The target is the biotin carboxyl carrier protein subunit of a bacterial acetyl-CoA carboxylase: MGNSVLLSEISGSIWKINCKVGDVVESGQEVLVIESMKMEIPVVSNVKGTVISIFVNEGEMVNEDQKLIEII

The starting binder is an 87-residue minibinder: DAALLASLPTPEKQRRYRRESGRQMIRILRPLFRIYEGPDELFERLKREIEEQVAAGDLMKFLRFLEGFNRFVRRVIREGRARKAAQ

A model of the two together, with the target as the first chain:
Amino acid sequence: MGNSVLLSEISGSIWKINCKVGDVVESGQEVLVIESMKMEIPVVSNVKGTVISIFVNEGEMVNEDQKLIEII
Amino acid sequence: DAALLASLPTPEKQRRYRRESGRQMIRILRPLFRIYEGPDELFERLKREIEEQVAAGDLMKFLRFLEGFNRFVRRVIREGRARKAAQ
């Protein structure tokens, strides 16, 4: 498979999205921040690739294992 | 904190809150240690400390522990970002 879907490991709210569809991201690059327990927790890409989908919006509550970003 | 205490009037509700909070704390800590290559020994010690605080049965003590945990997590993130920026 040529795509990867980043899932949230925590529940919280989307504090900030640091990329947009069409961006090339590197492995380890911060792509968004989730606020949980009053902490701003970075989420990083585990692959290099192009962002093709962003499934969430800033301010949205997310659950564990919820899809965040798709990278191909 | 006063609104939180009012919403948790029973020992059982307070215990449930501590358990769920502890679970989330470990879920926050684990990926941070992976991302920033934190020592496995330190992670396991912190996990045990969280579990001990959950079990201790004192909500106010737990909330003070959580404040310290929050400061520690912010430090891990700040230092981790600094190390990656230097690479």
């Amino acid at each position: 498979m040529g795509n990867s879907v980043l899932l949230s490991e925590i529940s919280g709210s989307i504090w900030k999205i640091n990329c947009k569809v069409g961006d090339v991201v590197e492995s380890g690059q911060e792509v968004l921040v989730i606020e949980s327990m009053k902490m701003e927790i970075p989420v990083v890409s585990n692959v290099k690739g192009t962002v093709i989908s962003i499934f969430v919006n800033e301010g949205e509550m997310v659950n564990e294992d919820q899809k965040l970003i798709e990278i191909i | 904190d006063a609104a939180l205490l009012a919403s948790l009037p029973t020992p059982e509700k307070q215990r449930r809150y501590r358990r769920e909070s502890g679970r989330q704390m470990i879920r926050i800590l684990r990926p941070l240690f992976r991302i920033y290559e934190g020592p496995d020994e330190l992670f396991e010690r912190l996990k045990r400390e969280i579990e001990e605080q959950v079990a201790a049965g004192d909500l106010m003590k737990f909330l003070r522990f959580l404040e310290g945990f929050n400061r520690f997590v912010r430090r891990v993130i700040r230092e981790g970002r600094a190390r990656k920026a230097a690479q």

The site combines strands and loops of the target. Its nonpolar side chains include Ile10, Met37, Met39, Ile41, Pro42 and Val44, and its polar ones include Ser11, Ser36 and the acidic Glu9, Glu30 and Glu64. The binder meets it with its second and fourth helices. Every structure here is a model, and every effect on binding is computed rather than measured.

The first round puts tyrosine in place of the binder's Arg23, which forms a salt bridge with target Glu64, and serine in place of Lys84, which has no stable contact. The pair is predicted to be strongly deleterious and is dropped. The variant cannot be placed reliably on the target. Tyrosine cannot supply the charge that paired with Glu64, but the two edits cannot be judged separately.

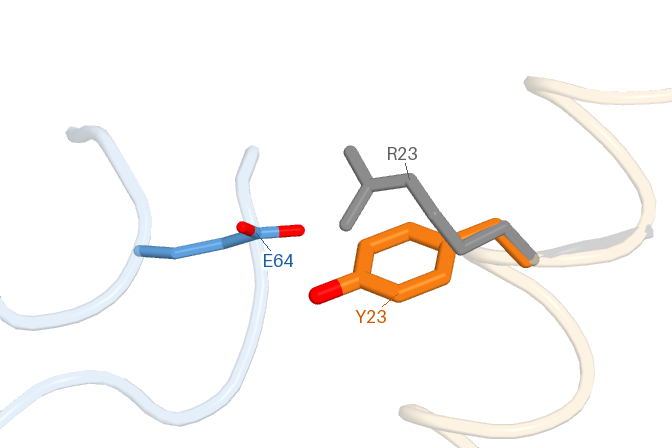
Tyrosine in place of Arg23 near target Glu64, with the old side chain gray, the new one orange and target residues blue. Throughout, dashed lines are the polar contacts of just the one model drawn; the text goes by what most predictions agree on, which may be fewer bonds.

Next come tyrosine in place of binder Ile28, which rests against the target's Ile10, Met37 and Ile41, and aspartate in place of Arg74, which hydrogen bonds to the backbone of target Lys38. This is expected to hurt badly, and again no dependable pose emerges. A bulky phenol may crowd the nonpolar patch, and aspartate cannot donate arginine's hydrogen bond.

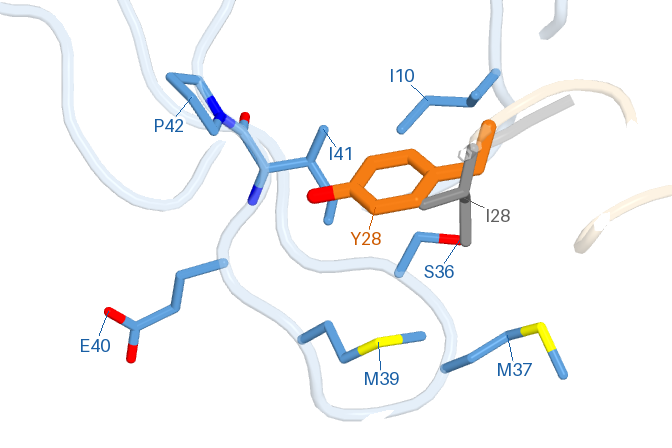
Tyrosine in place of Ile28, overlaid on the earlier pose, with target Ile10, Met37, Met39, Ile41 and their neighbors.

Round three tries leucine in place of Ile28 and tyrosine in place of Arg27. That binder arginine lies against target Glu64, pairs with its charge and hydrogen bonds to the backbone of Glu9. The predicted effect is severely deleterious, with the binding mode left uncertain. Leucine is chemically the milder change, so the missing arginine is a suspect, though an unproven one.

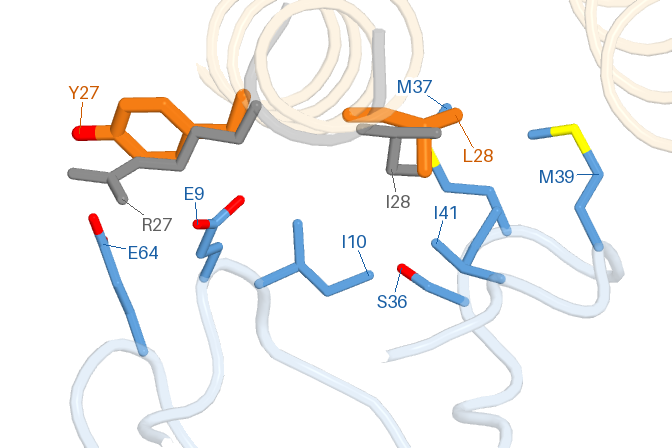
Leucine in place of Ile28 and tyrosine in place of Arg27, near target Glu9, Ile10, Met37, Ile41 and Glu64.

Glutamate then goes in place of Asp40, on the binder's third helix and clear of the target. The edit is predicted to be neutral and is not kept. Glutamate preserves the charge and also stays out of the interface.

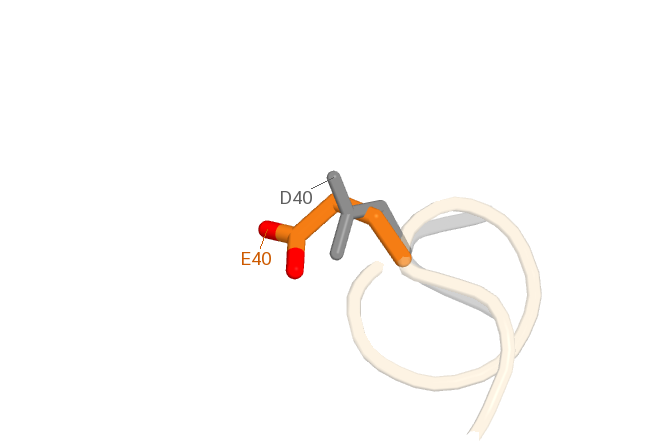
Glutamate in place of Asp40, with no target residue near enough to draw.

In round five, lysine goes in place of Leu66, a residue of the binder's fourth helix that leans on target Met37. This is expected to hurt a great deal. Lysine still reaches Met37, but binder Phe69 loses its contact with target Met39. A charge is probably unwelcome beside these methionines, and it appears to disturb the neighboring packing too.

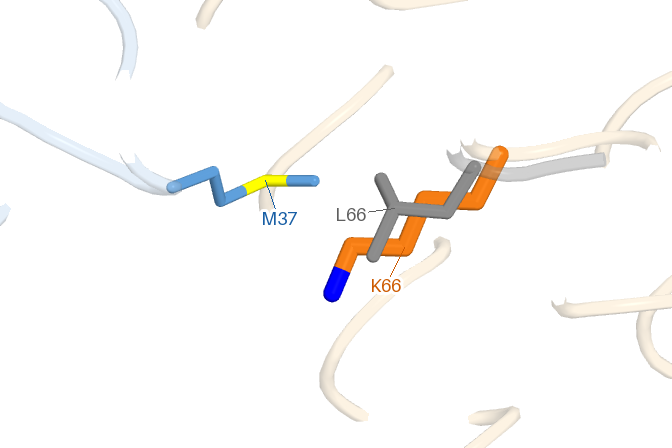
Lysine in place of Leu66, beside target Met37.

Round six pairs phenylalanine in place of Ile28, on the nonpolar patch, with arginine in place of the unengaged Lys84. The combination is predicted to be highly deleterious. Arg84 finds the backbone of target Ser27, but Phe28 keeps only Ile41, and binder Gln24 lets go of target Ser36 and Met37. Binder Arg27 trades its backbone bond for a salt bridge with target Glu9, while binder Glu20 comes close to the like-charged target Glu64. The ring may be forcing the helix to sit differently.

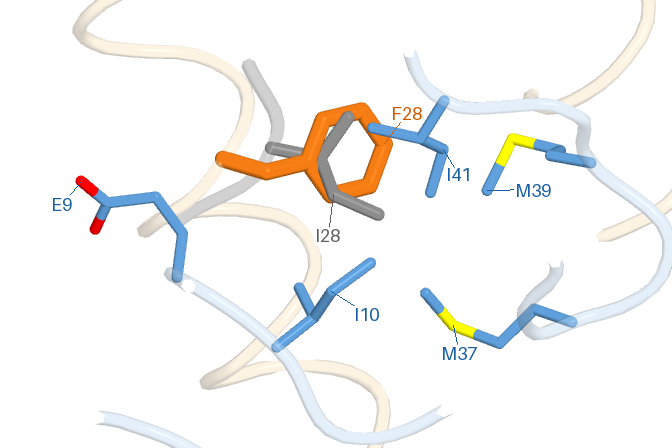
Phenylalanine in place of Ile28, with the old binder overlaid on the new pose, among target Glu9, Ile10, Met37, Met39 and Ile41.

The seventh round puts leucine in place of Gly38, in a binder loop with no lasting target contact. It is predicted to be beneficial, and this becomes the best design so far, on which the following edits are made. Leu38 does not engage the target either, so contacts offer no explanation; a less flexible loop is one possibility.

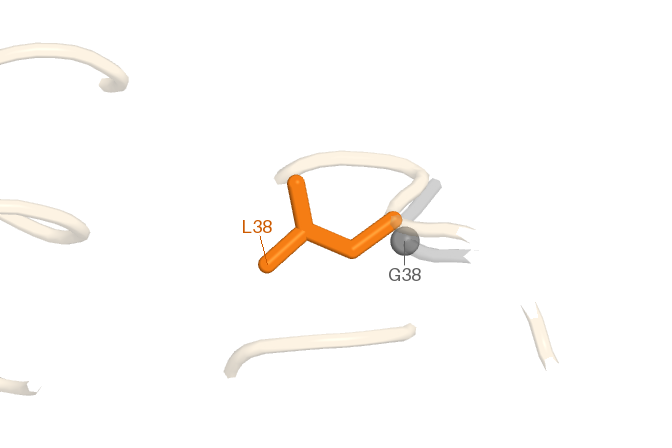
Leucine in place of Gly38, with no target residue within drawing range.

Next door, aspartate goes in place of the binder's Glu37, also away from the target. The prediction is neutral, and glutamate stays. The shorter acid makes no stable contact either.

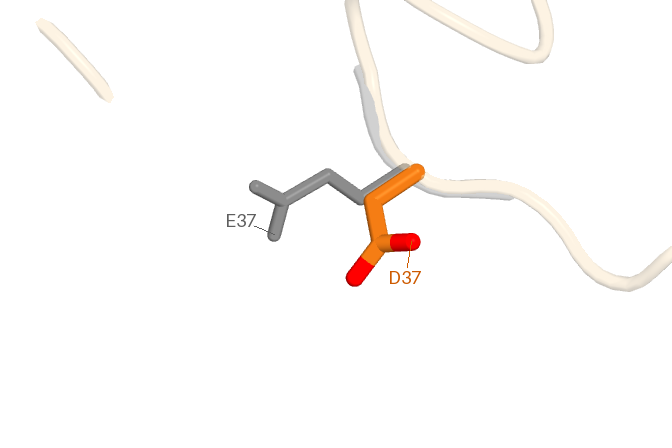
Aspartate in place of binder Glu37, with no target residue close by.

Round nine brings glutamate in place of binder Tyr36, which grazes target Pro42, and histidine in place of Phe69, which sits against target Met39. Together they are expected to hurt severely, and the complex can no longer be modelled with confidence. Both edits make an aromatic position more polar, which could weaken the interface or the binder's own packing.

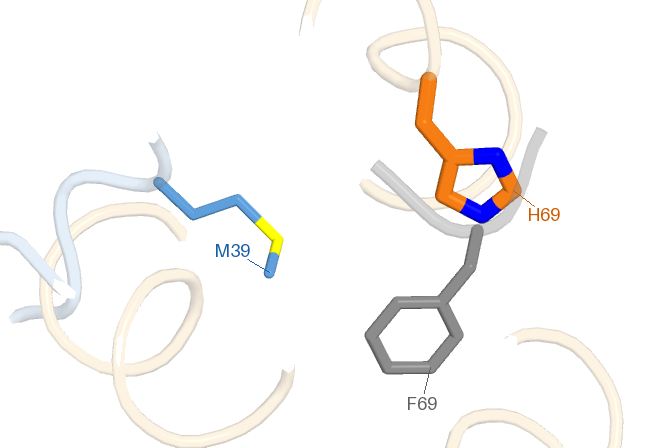
Histidine in place of Phe69, overlaid on the earlier pose, beside target Met39.

The tenth round tests methionine in place of Ile28, on the nonpolar patch, and lysine in place of binder Arg34, the salt-bridge partner of target Glu9. The result is predicted to be strongly deleterious. Met28 touches Ile10 and Ile41 but exchanges Met37 for Met39, and Lys34 fails to hold Glu9. Binder Arg27 gains a salt bridge to target Asp65, but Gln24 loses target Ser36 and Met37, and binder Ile77 loses Ile41. Preserving hydrophobicity and charge seems insufficient when the shapes change.

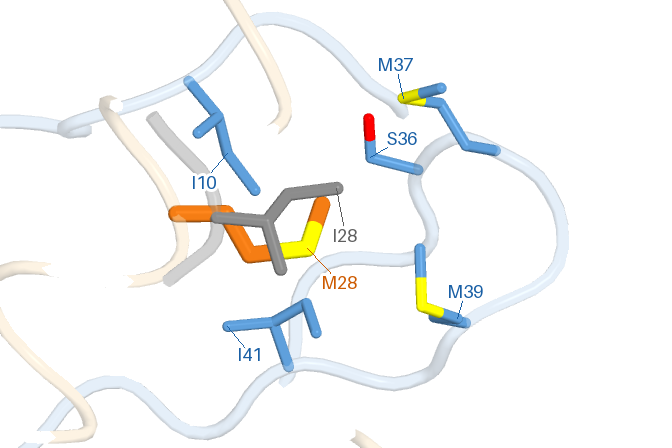
Methionine in place of Ile28, among target Ile10, Ser36, Met37, Met39 and Ile41.

Arginine in place of Gln24 comes next, with aspartate in place of Arg34 and its link to target Glu9. Binder Gln24 hydrogen bonds to target Ser36 and to both the backbone and side chain of Ser11, while lying against Met37. The pair is expected to hurt. Arg24 retains Ser36 and Met37 but not Ser11, and Asp34 has no partner. Either loss could account for the decline.

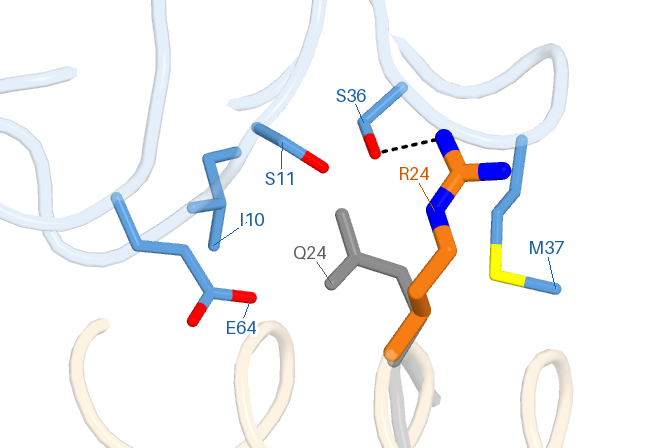
Arginine in place of Gln24, near target Ile10, Ser11, Ser36, Met37 and Glu64.

Round twelve puts threonine in place of Ile28, on the nonpolar patch, and lysine in place of Arg74, the donor to target Lys38's backbone. The predicted effect is heavily deleterious. Thr28 reaches only Ile41, and Lys74 merely brushes Lys38. Binder Gln24 swaps its bond to target Ser36 for one to Glu64, and binder Leu66 comes off Met37. Both replacements may be too small for their jobs.

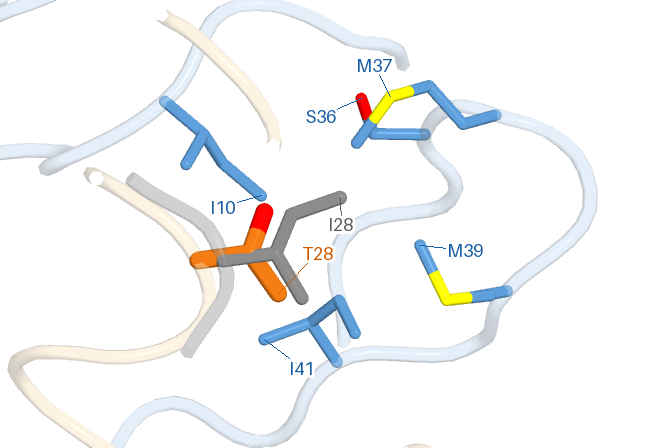
Threonine in place of Ile28, facing target Ile10, Ser36, Met37, Met39 and Ile41.

Then methionine goes in place of binder Ser21, which just skims target Met37, and tyrosine in place of Phe69, beside target Met39. This is expected to hurt greatly. Yet Met21 now packs against Met37 and Tyr69 keeps Met39, so the contacts do not account for it. Crowding or a poorly accommodated hydroxyl are only guesses.

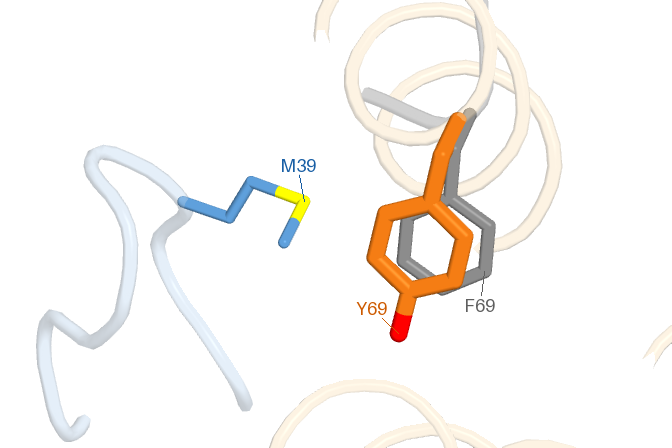
Tyrosine in place of Phe69, next to target Met39.

Round fourteen tries isoleucine in place of binder Met25, which contacts target Met37, and phenylalanine in place of Tyr36, at the fringe of target Pro42. The pair is predicted to be very deleterious. Ile25 keeps Met37, and binder Phe36 and Ile35 both settle against Pro42, but Ile77 loses target Ile41. The cause is unclear, though added nonpolar contact evidently guarantees nothing.

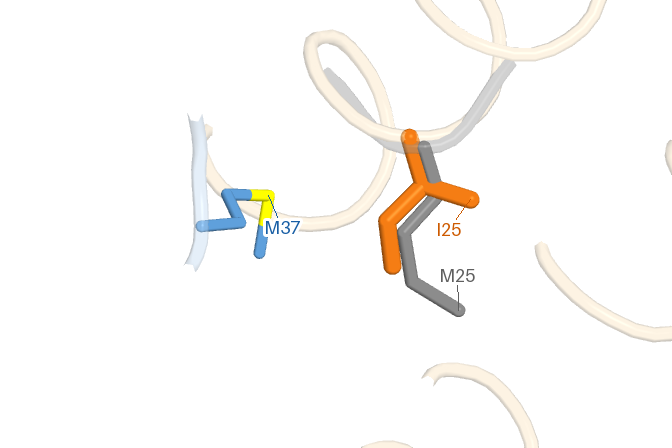
Isoleucine in place of Met25, beside target Met37.

The next round combines proline in place of Ser21, lightly touching target Met37, with glutamate in place of Gln24, the partner of target Ser11 and Ser36. These are expected to hurt substantially. Pro21 still only grazes Met37, while Glu24 keeps Ser11 and Met37 but drops Ser36. Proline may distort the helix, and an extra acid may be ill suited to the neighborhood of target Glu64.

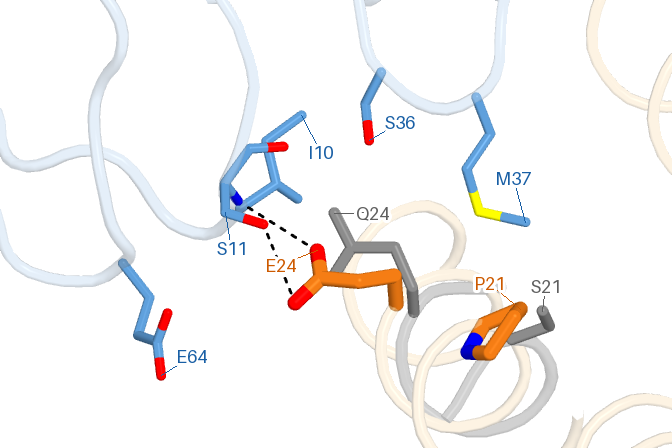
Glutamate in place of Gln24 and proline in place of Ser21, near target Ser11, Ser36, Met37 and Glu64.

In round sixteen, methionine goes in place of the serine-binding Gln24 and leucine in place of Arg34, which pairs with target Glu9. The change is predicted to be deleterious. Met24 lies against target Ile10, Met37 and Glu64 without hydrogen bonding, and Leu34 makes no stable contact. Binder Arg27 picks up salt bridges to target Glu9 and Asp65, apparently not enough to compensate.

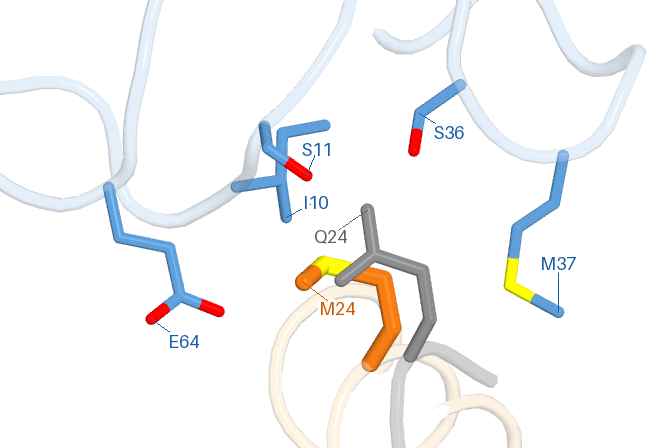
Methionine in place of Gln24, among target Ile10, Ser11, Ser36, Met37 and Glu64.

Round seventeen puts asparagine in place of binder Pro9, a loop residue off the interface, and alanine in place of Pro31, which rests on target Glu9. This is expected to help, and both edits join Leu38 in the best design so far. Asn9 remains unengaged and Ala31 still touches Glu9. Alanine restores a backbone NH and may steady the second helix, although neither edit is tested alone.

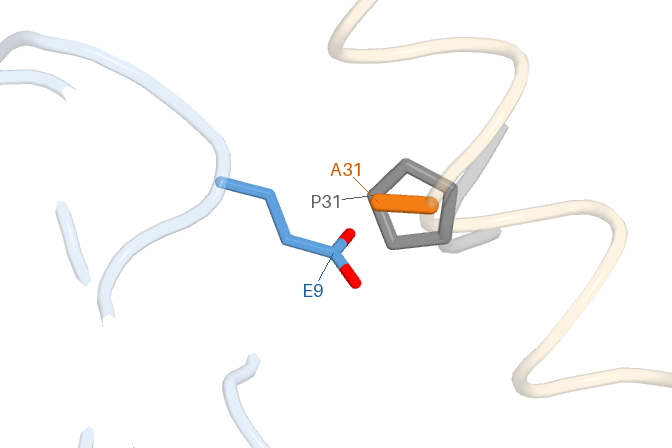
Alanine in place of Pro31, beside target Glu9.

Glutamine then goes in place of binder Asn70, which hydrogen bonds to the backbone of target Met37 and contacts Met39, along with glutamate in place of the unengaged Arg75. The pair is predicted to be beneficial and is carried forward. Gln70 keeps the same partners, Glu75 has none, and binder Leu32 loses target Pro42, so the gain is not visible in the contacts. Glutamine may suit the helix better, or the acid may ease repulsion among nearby arginines.

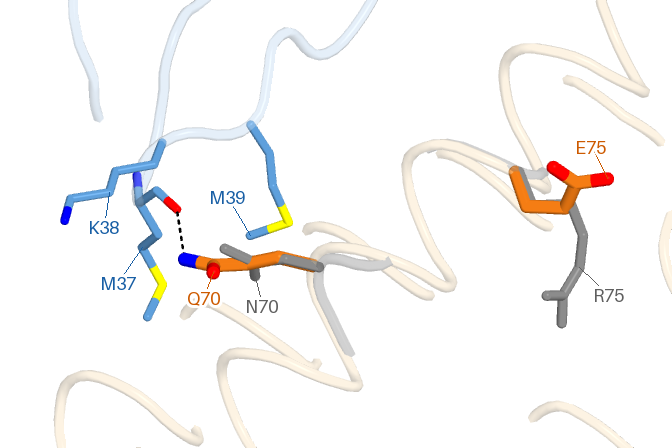
Glutamine in place of Asn70 and glutamate in place of Arg75, with target Met37, Lys38 and Met39.

Round nineteen tries isoleucine in place of binder Val73, which lies against target Met39. It is predicted to be neutral, so valine stays. Ile73 keeps Met39, and binder Leu32 gains contact with target Ile41 and Pro42. There seems to be room for the extra carbon, but no reward for it.

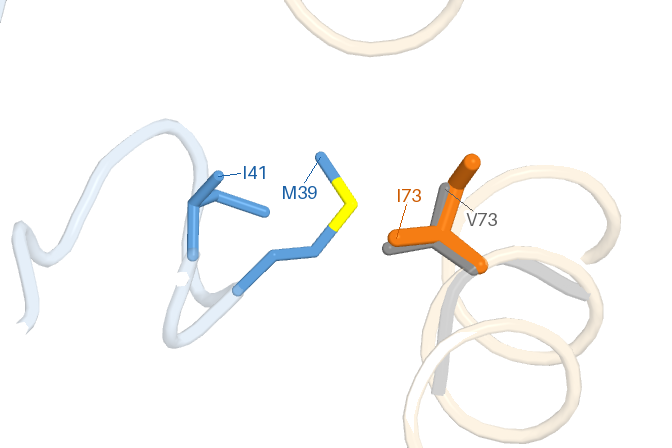
Isoleucine in place of Val73, near target Met39 and Ile41.

The best design overall carries Asn9, Ala31, Leu38, Gln70 and Glu75. It has a confidently modelled interface and is predicted to bind far better than the start: DAALLASLNTPEKQRRYRRESGRQMIRILRALFRIYELPDELFERLKREIEEQVAAGDLMKFLRFLEGFQRFVREVIREGRARKAAQ

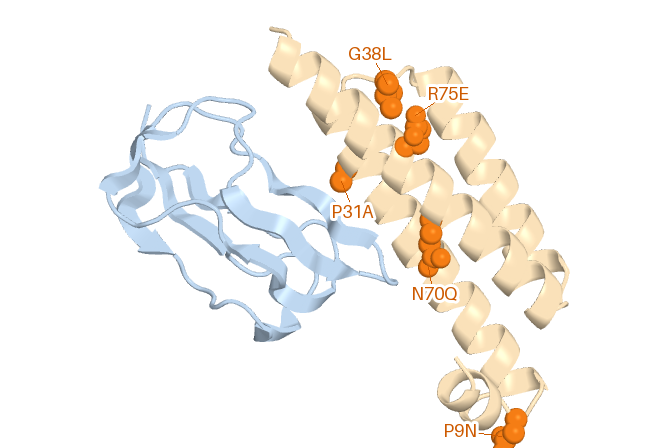
The final complex, with the target pale blue, the binder pale orange and the side chains that differ from the start as orange spheres.

For this target, the predictions favor a closely fitted nonpolar center. Binder Ile28 covers target Ile10 and Ile41, Met25 and Leu66 meet Met37, Phe69 and Val73 meet Met39, Ile77 rests on Ile41 and Pro42, and Ile35 reaches Val44. Position 73 accepts valine or isoleucine, whereas every variant that replaces Ile28 fares far worse, though always with a second edit.

Around that center, the models favor neutral amides and well-placed positive charges. Binder Gln24 bonds to the target's Ser11 and Ser36, and Gln70 to the backbone of Met37. Binder Arg27, Arg34 and Arg81 pair with target Glu64, Glu9 and Glu30 respectively, while Arg74 and Lys84 reach the backbones of target Lys38 and Gly28.

The clearest thing to avoid is a lysine at binder position 66. Paired edits also argue against more polar rings at 69, proline at 21, and replacing Gln24 or the arginines at 27, 34 and 74, even with lysine where that is tried. The predicted gains come from edits that add no new target contact of their own, which suggests keeping these interactions and refining the helices and loops that present them.